Biochemist: The target is a bacterial putative glutamine amidotransferase, with this sequence: MKRIGLTQRVDVISNYGERRDAIDQKWCSLLLEMNMLPIPLPNISPSIAFNLFEQLSLDGVILTGGNSLSHLDVLASDLAPERDAFELALIEYALNNKIPIFGVCRGMQIINYYFKGGFEPIDGHIATNHALVNLDTRFNLPENVNSFHKWGISKELLGENLIPIAKNIDDSIEAIIHKEEKIAGIMWHPERVKDFNPLDIKLIERILL

The starting minibinder is: KISRAAKARETRQIAEIIMDWAEEGMPERDKEEYRKVLEHKLKEAIEEGADEDLKELLREAIEMLN

Computed backbone of the complex, before any changes:
């Protein structure tokens, strides 16, 4: 089985101030359906994280959704600097070791940030579905996707070496690939469905296999 | 809605996490972005009359990012 690292969000238990690493259980179910070994990754400091990565022998990485990026929303109530630090270290490690990266929602946003891209606020993308406009015929993408985000990326805000492969009708970018590295990102959630979409599975497999 | 005490505790946690990252070596681009976060939290702490030790911690964290 391919060993796939999964990043985790930070949930703060307000009564006690306890910070917990957490992940939607559907991620493990999705990876197991693809015959991939899910390995949840703790949000530890970058200096320790590189030793962890060496010992795990990851074959691929999924950057999951959740916490707002501090780089995009300084006012967000769910900022997690330890997650930001860990995921930036993970992206750097994966690139240096030719490990494929697939980003989902926040995961696409942090890929864009890593490649020096930017963000803008958008309306009408929270708790809704919308149509995709496919921008790249090499990919067979869903016609409609869920949406749970309030920050978007226009073409002008794409990071270096990132290519848009899908957008919404309002021109916000919904999916990207890297020109040369095995890196992709999507703004929708393949895990937040009752039955996993075969087109989502094929896209993830195309990047991680 | 979060209580004042819980908000102050979380703000302290964020500042301390950022300070730990800065001590390990934080890239300049990330310093610029996290300074904005800390400056906003300091502004809120002043407006809300937070404890002096929290405000001083935030000032120290900002200074570490200079």
């Amino acid at each position: 089985m391919k060993r796939i690292g999964l990043t985790q969000r930070v949930d703060v238990i307000s009564n006690y101030g306890e910070r917990r690493d957490a992940i939607d259980q559907k991620w493990c179910s999705l990876l197991l359906e693809m015959n991939m070994l899910p390995i949840p990754l703790p949000n530890i400091s970058p200096s320790i994280a590189f030793n962890l990565f060496e010992q795990l022998s990851l074959d691929g990485v999924i950057l999951t959704g959740g916490n707002s990026l501090s780089h995009l929303d300084v006012l967000a109530s769910d900022l997690a600097p330890e997650r930001d630090a860990f995921e930036l270290a993970l992206i750097e490690y994966a690139l240096n070791n030719k490990i494929p990266i697939f980003g989902v929602c926040r995961g696409m946003q942090i890929i864009n940030y890593y490649f020096k891209g930017g963000f803008e606020p958008i309306d009408g993308h929270i708790a809704t579905n919308h149509a995709l406009v496919n921008l790249d015929t090499r990919f067979n993408l869903p016609e409609n996707v869920n949406s749970f985000h309030k920050w978007g990326i226009s073409k002008e805000l794409l990071g270096e070496n990132l290519i848009p492969i899908a957008k919404n009708i309002d021109d916000s970018i919904e999916a990207i690939i890297h020109k040369e590295e095995k890196i992709a990102g999507i703004m929708w959630h393949p895990e937040r469905v009752k039955d996993f979409n075969p087109l989502d599975i094929k896209l993830i497999e195309r990047i991680l296999l | 809605k979060i209580s004042r005490a819980a908000k102050a505790r979380e703000t302290r946690q964020i500042a301390e996490i950022i300070m730990d990252w800065a001590e390990e070596g934080m890239p300049e681009r990330d310093k610029e972005e996290y300074r904005k976060v800390l400056e906003h939290k300091l502004k809120e702490a002043i407006e809300e009359g937070a404890d002096e030790d929290l405000k001083e911690l935030l000032r120290e964290a900002i200074e570490m990012l200079n």

Structural biologist: All structures and outcomes here are computed, and none has been measured experimentally.

Biochemist: The first variant puts tyrosine in place of binder Arg9, which contacts target Ser14, Tyr16 and Gly17, and lysine in place of Arg29, which meets target Tyr113, Lys116 and Gly117. Does the modelled complex tighten or loosen?

Structural biologist: It loosens greatly, with no reliable placement for the binder. Both arginines hydrogen-bond to target backbone, which their replacements may struggle to reproduce.

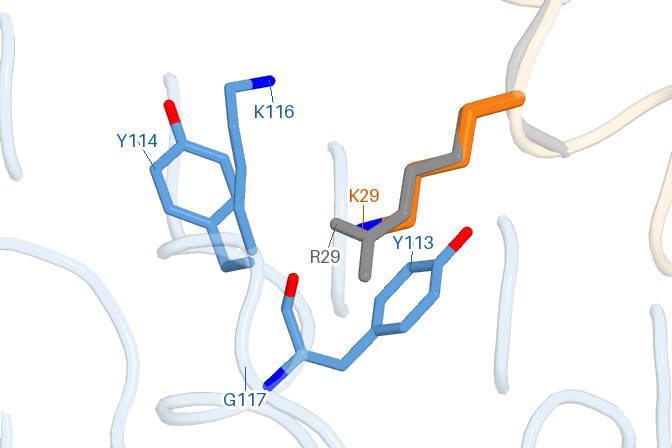
Lysine in place of Arg29, overlaid on the parent's pose near target Tyr113 and Lys116, with the old side chain gray, the new orange and the target blue. Only one of the repeated predictions is pictured each time, with dashes for its possible hydrogen bonds; the text counts only contacts that most of the models share.

Biochemist: Would you keep or drop serine in place of Ala8, glutamate in place of Arg9 and tyrosine in place of Trp21? Ala8 has no steady contact; Trp21 lies against target Ala85 and Leu88.

Structural biologist: Drop them; predicted binding suffers. Tyr21 trades Leu88 for target Ser45, Pro46 and Glu82, while Glu9 only grazes Tyr16. Losing the arginine's backbone bond may contribute.

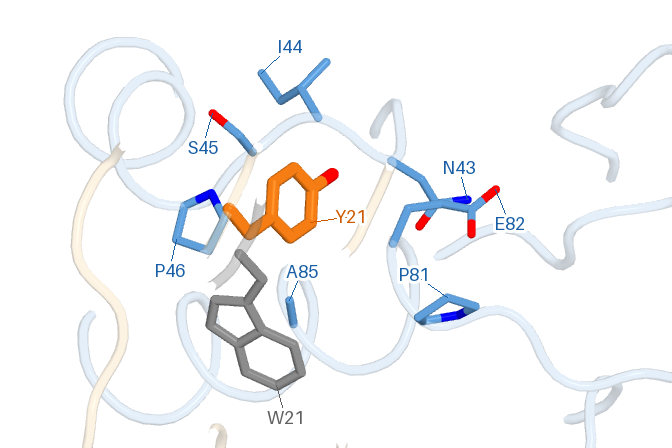
Tyrosine in place of Trp21, with target Ser45, Pro46, Glu82 and Ala85.

Biochemist: Is phenylalanine in place of Glu10, with glutamate in place of Asp30, an upgrade or a downgrade? Glu10 skims target Val12, Arg19 and Ser77; Asp30 hydrogen-bonds to target His71 and Tyr113.

Structural biologist: A predicted upgrade, and this becomes the parent sequence. Phe10 rests on Val12, while Glu30 keeps the Tyr113 bond and lies against that ring and Leu88. Added nonpolar contact at either site could explain it.

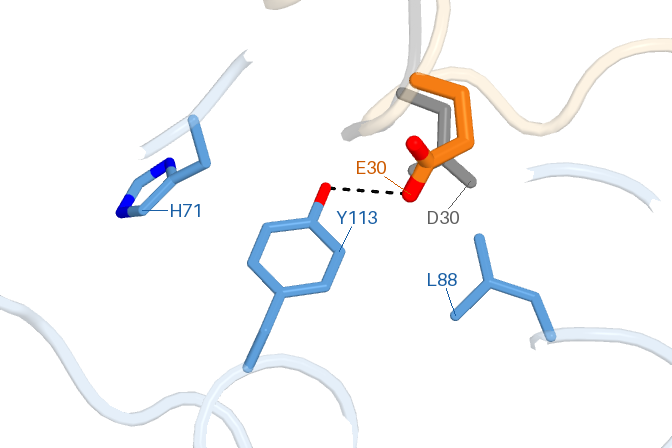
Glutamate in place of Asp30, with target His71, Leu88 and Tyr113.

Biochemist: What would you expect from changing those again, with threonine in place of Phe10 and asparagine in place of Glu30?

Structural biologist: Probably stronger binding, so both carry forward. Asn30 retains the Tyr113 bond. Thr10 touches target Val12 and Gly17 and hydrogen-bonds to Arg19; its methyl and hydroxyl plausibly suit this partly greasy, partly polar strand surface.

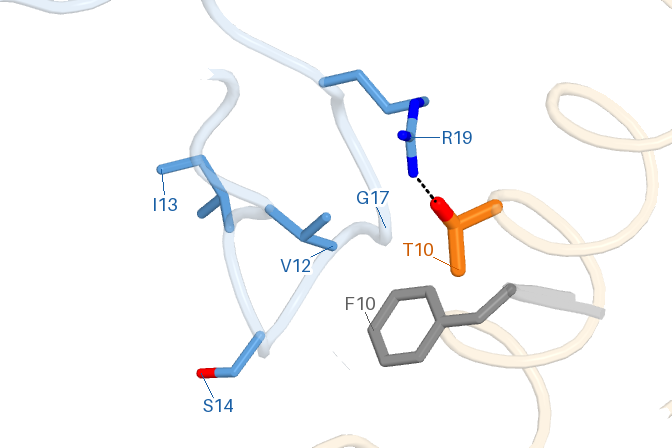
Threonine in place of Phe10, with target Val12, Gly17 and Arg19.

Biochemist: In helix 2, take isoleucine in place of Glu33, methionine in place of Val37 and arginine in place of Lys41. Glu33 hydrogen-bonds to target Ser70, His71 and Tyr113, Val37 touches target Val74 and Leu79, and Lys41 has no steady partner. Tighter or looser?

Structural biologist: Looser, in the model. Ile33 touches the same residues without hydrogen bonds, Met37 loses Val74, and Arg41 only brushes the target. Methionine may fit this patch less neatly than valine.

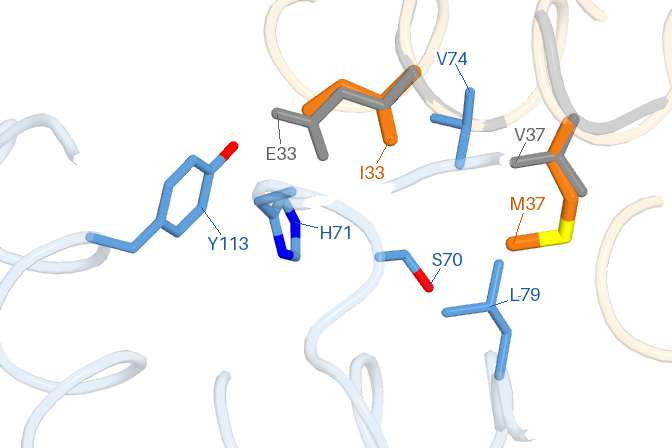
Isoleucine in place of Glu33 and methionine in place of Val37, with target Ser70, His71, Val74 and Leu79.

Biochemist: Would you keep just methionine in place of Val37 and arginine in place of Lys41?

Structural biologist: Drop them; predicted binding falls sharply. Met37 now holds Val74 but loses Leu79, and Arg41's bond to target Ala76's backbone doesn't compensate. The previous variant differs only by Ile33, which therefore seems to soften the loss.

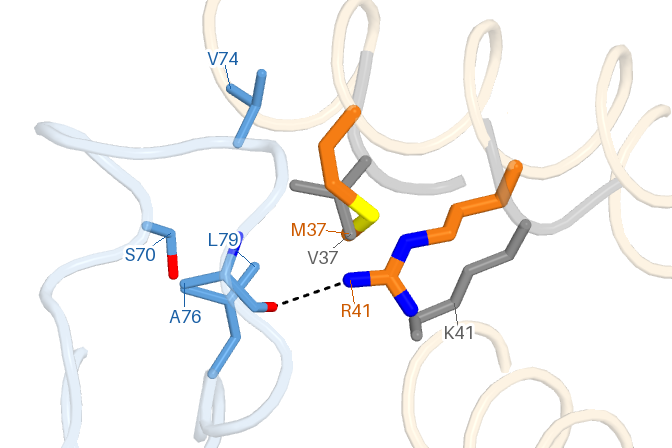
Methionine in place of Val37 and arginine in place of Lys41, with target Val74, Ala76 and Leu79.

Biochemist: Consider histidine in place of Asn30 and tyrosine in place of Glu33, both currently bonded to target Tyr113. Upgrade or downgrade?

Structural biologist: A large predicted downgrade, without a dependable binding position. The new rings may crowd the surface around target His71 and Tyr113.

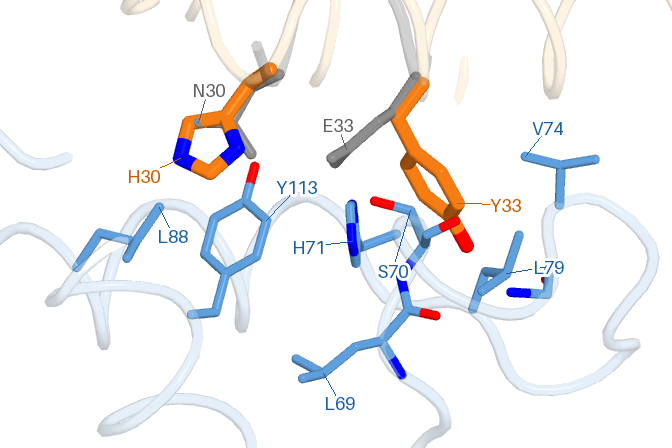
Histidine in place of Asn30 and tyrosine in place of Glu33, overlaid on the parent's pose near target His71 and Tyr113.

Biochemist: What should leucine in place of Tyr34 and aspartate in place of Lys36 do? Tyr34 lies against target Ser70 and Pro81 and hydrogen-bonds to Asp84; Lys36 touches target Val74.

Structural biologist: Probably weaken binding greatly; the model finds no convincing arrangement. Leucine cannot make tyrosine's hydrogen bond, and aspartate lacks lysine's long nonpolar stem, so either could be responsible.

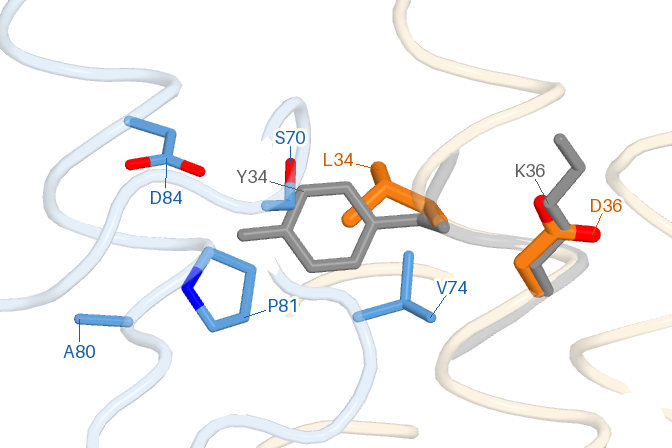
Leucine in place of Tyr34 and aspartate in place of Lys36, overlaid on the parent's pose near target Val74, Pro81 and Asp84.

Biochemist: Ile17 sits against target Pro81 and Glu82. Do leucine in place of Ile17, tyrosine in place of Glu33 and glutamate in place of Tyr34 tighten or loosen the complex?

Structural biologist: The modelled complex loosens greatly, and its geometry is uncertain. Glu34 would bring negative charge toward target Asp84, though the other substitutions may also hurt.

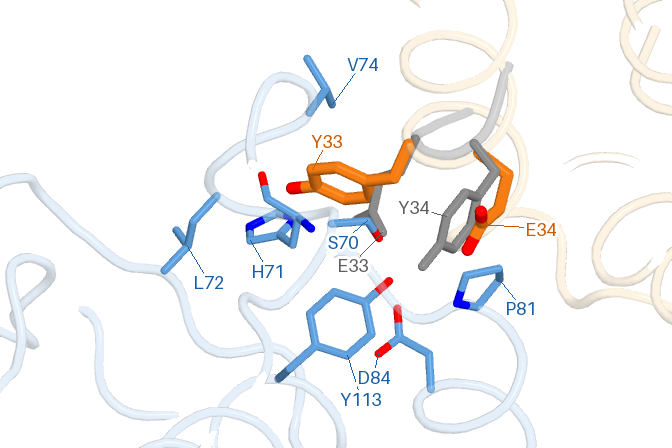
Tyrosine in place of Glu33 and glutamate in place of Tyr34, overlaid on the parent's pose near target His71, Pro81 and Asp84.

Biochemist: Keep or drop glycine in place of Ser3, which skims target Ser14 and Asn15, with tyrosine in place of Val37, beside target Val74 and Leu79?

Structural biologist: Drop them; predicted binding is far weaker. Tyr37 retains both partners, so its contacts don't explain this. Gly3 has no steady contact and binder Ala6 loses target Tyr16, suggesting a floppier N-terminus.

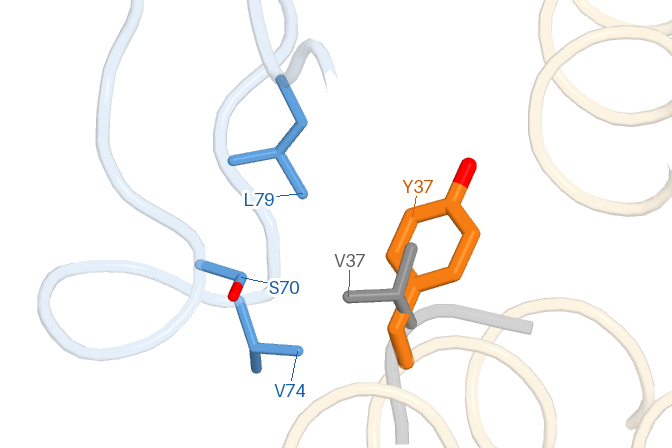
Tyrosine in place of Val37, with target Val74 and Leu79.

Biochemist: Take tyrosine in place of Ala6, which touches target Tyr16, with glutamine in place of Glu33 and serine in place of Val37. Upgrade or downgrade?

Structural biologist: A downgrade, as predicted. Tyr6 spreads over the target's loop around Ser14, but Gln33 makes no hydrogen bonds, and Ser37 bonds to Val74's backbone while losing Leu79. Serine may leave that greasy patch undercovered.

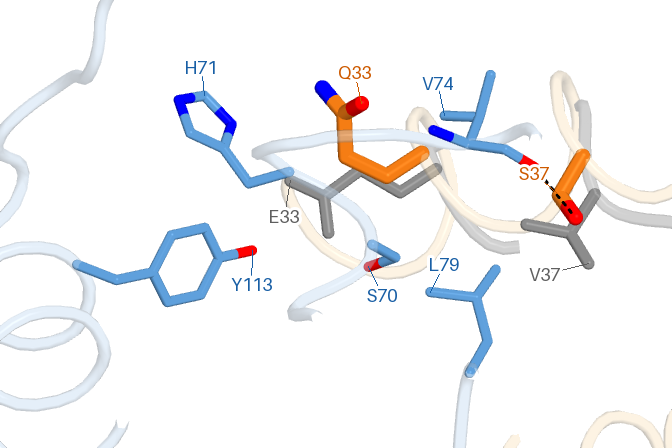
Glutamine in place of Glu33 and serine in place of Val37, with target Ser70, His71, Val74 and Leu79.

Biochemist: What do you expect from aspartate in place of Asn30 and valine in place of Glu33, beside target His71 and Tyr113?

Structural biologist: Probably nothing, so the parent sequence stays. Asp30 hydrogen-bonds to both, while Val33 rests on target Ser70 and His71. The bond gained at position 30 may offset those lost at 33.

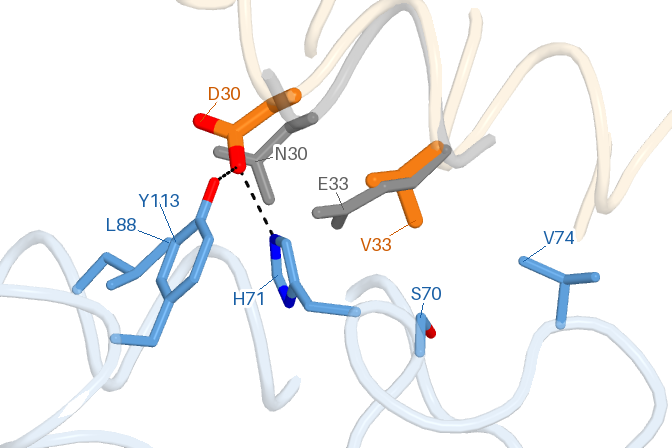
Aspartate in place of Asn30 and valine in place of Glu33, with target Ser70, His71 and Tyr113.

Biochemist: Glu24 hydrogen-bonds to target Ser45 and Ser47. With aspartate in place of Glu24, glutamate in place of Asn30 and isoleucine in place of Glu33, is the complex tighter or looser?

Structural biologist: Tighter in the model, making this the parent sequence. Asp24 keeps only Ser47. Glu30 bonds to His71 and Tyr113, and Ile33 covers Ser70 and His71. Pairing a polar side chain with a nonpolar neighbour may suit this site, though no substitution earns the credit alone.

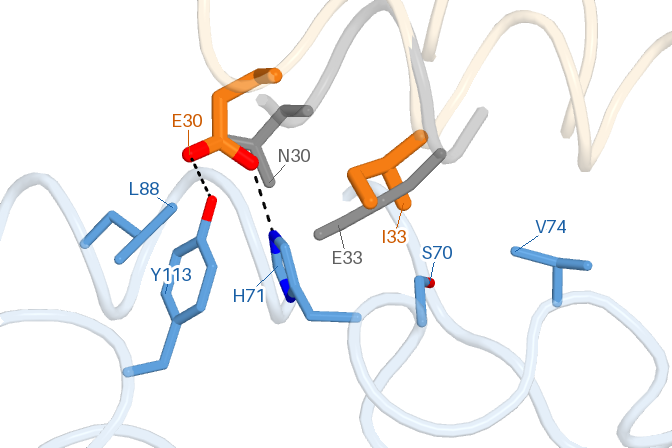
Glutamate in place of Asn30 and isoleucine in place of Glu33, with target Ser70, His71 and Tyr113.

Biochemist: Would you keep tyrosine in place of Ile2 and proline in place of Ala6? They currently touch target Ser14 and Tyr16, respectively.

Structural biologist: Either way; predicted binding hardly shifts, and the parent sequence stays. Tyr2 finds no steady partner and Pro6 grazes Ser14. Binder Thr10 loses its contacts, but Gln13 gains bonds to target Gly17 and Arg19, perhaps compensating.

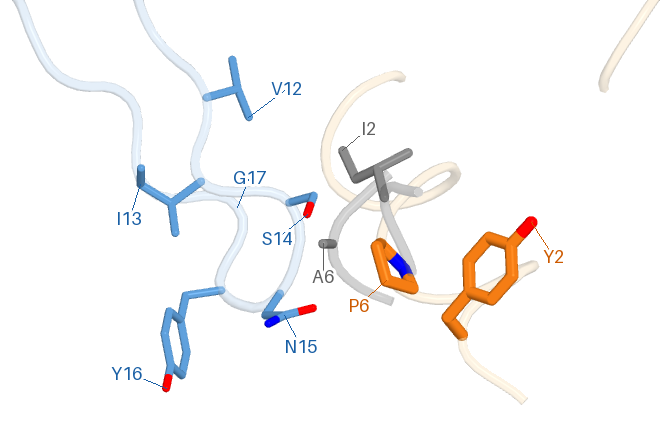
Tyrosine in place of Ile2 and proline in place of Ala6, with target Ser14 and Tyr16.

Biochemist: Are tyrosine in place of Ile18, valine in place of Ile33 and isoleucine in place of His40 an upgrade or a downgrade? The old residues touch target Pro81, the Ser70–His71 pair and Leu75, respectively.

Structural biologist: A large predicted downgrade. Those contacts persist, but binder Tyr34 loses Pro81 and Lys36 loses Val74. Bulky Tyr18 may displace Tyr34; valine seems less suspect, having been tolerated earlier.

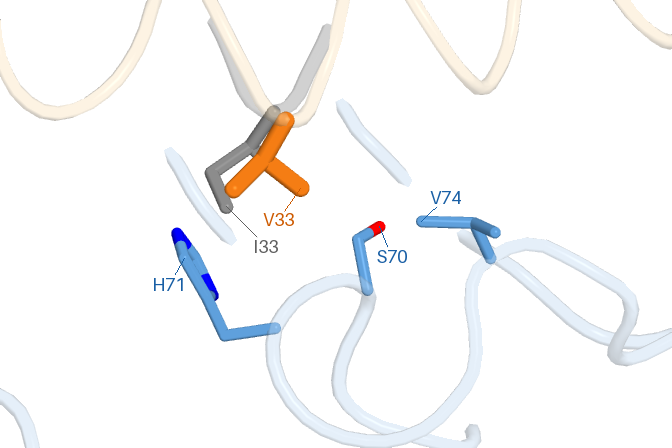
Valine in place of Ile33, with target Ser70 and His71.

Biochemist: What about valine in place of Arg9, now bonded to target Tyr16's backbone, and asparagine in place of Ile33?

Structural biologist: Probably no change, so neither carries forward. Val9 only brushes Tyr16 and Gly17, while Asn33 adds a bond to target Ser70 and binder Gln13 bonds to Gly17 and Arg19. Arg9 therefore looks replaceable here, which tempers my earlier suspicion.

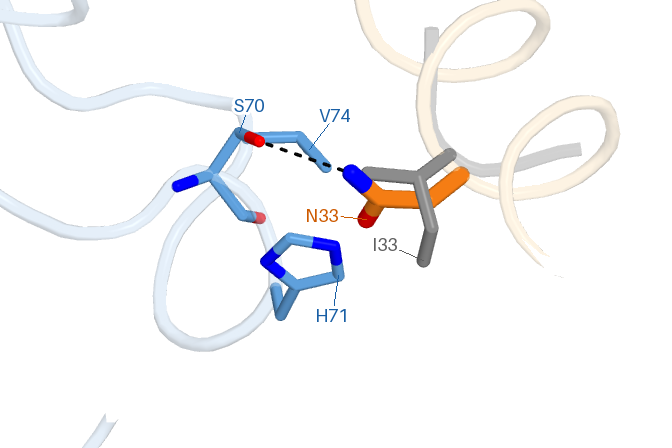
Asparagine in place of Ile33, with target Ser70 and His71.

Biochemist: Does serine in place of Gln13, which leans on target Arg19, with lysine in place of Glu30, bonded to target His71 and Tyr113, tighten or loosen things?

Structural biologist: The modelled complex loosens greatly. Ser13 scarcely reaches Arg19. Lys30 forms a salt bridge with target Asp84, but loses the Tyr113 bond, and binder Tyr34 no longer lies against Asp84. The new pairing may disturb a better one.

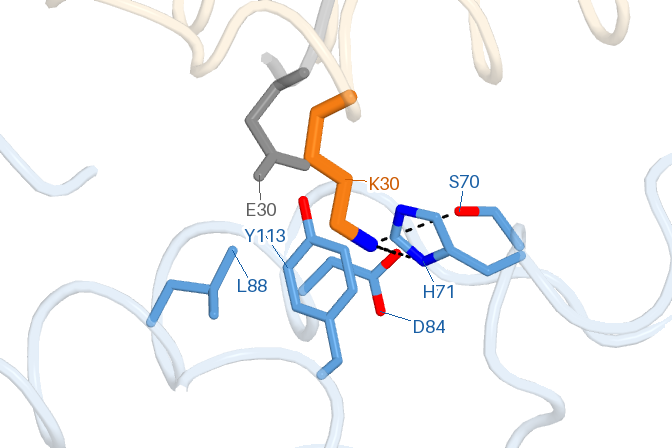
Lysine in place of Glu30, with target His71, Asp84 and Tyr113.

Biochemist: Keep or drop glutamine in place of Ser3, whose backbone bonds to target Ser14, with glutamine in place of Glu30?

Structural biologist: Drop them; predicted binding is far worse, with no trustworthy placement. Lost charge alone is an unconvincing explanation, since neutral Asn30 serves well earlier, and Gln3 could be responsible.

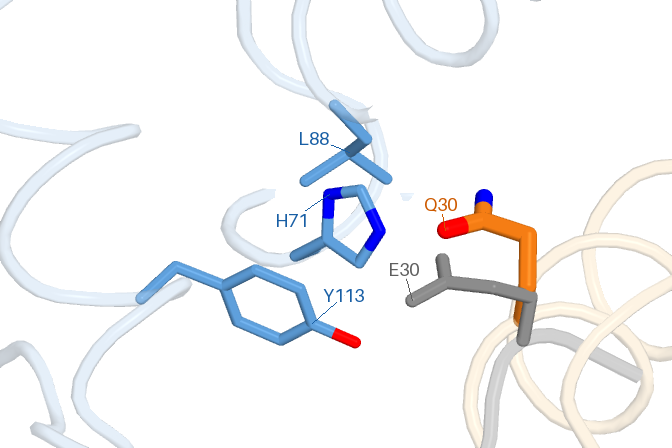
Glutamine in place of Glu30, overlaid on the parent's pose near target His71 and Tyr113.

Biochemist: Which design comes out best overall?

Structural biologist: The one carrying Thr10, Asp24, Glu30 and Ile33, confidently modelled and predicted to bind far better than the start: KISRAAKARTTRQIAEIIMDWAEDGMPEREKEIYRKVLEHKLKEAIEEGADEDLKELLREAIEMLN

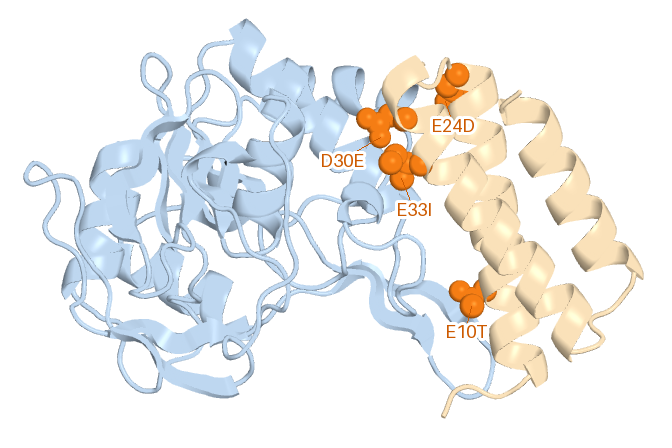
The final complex, with the target pale blue, the binder pale orange and side chains that differ from the start as orange spheres.

Biochemist: What does this target want from a binder?

Structural biologist: On helix 1, the predictions favor threonine at 10 beside target Val12 and Arg19, isoleucines at 14, 17 and 18 around target Pro81, tryptophan at 21 against Ala85, and an acid at 24 for Ser47. On helix 2, they favor Arg29 and a hydrogen-bond acceptor such as Glu30 facing target Tyr113, a compact residue such as Ile33 against His71, Tyr34 bonding to Asp84, and Val37 spanning Val74 and Leu79.

They disfavor variants with lysine or histidine at 30, tyrosine at 18 or 33, or replacements for Ser3, Tyr34 or Val37. Since every variant combines substitutions, these individual preferences remain inferences.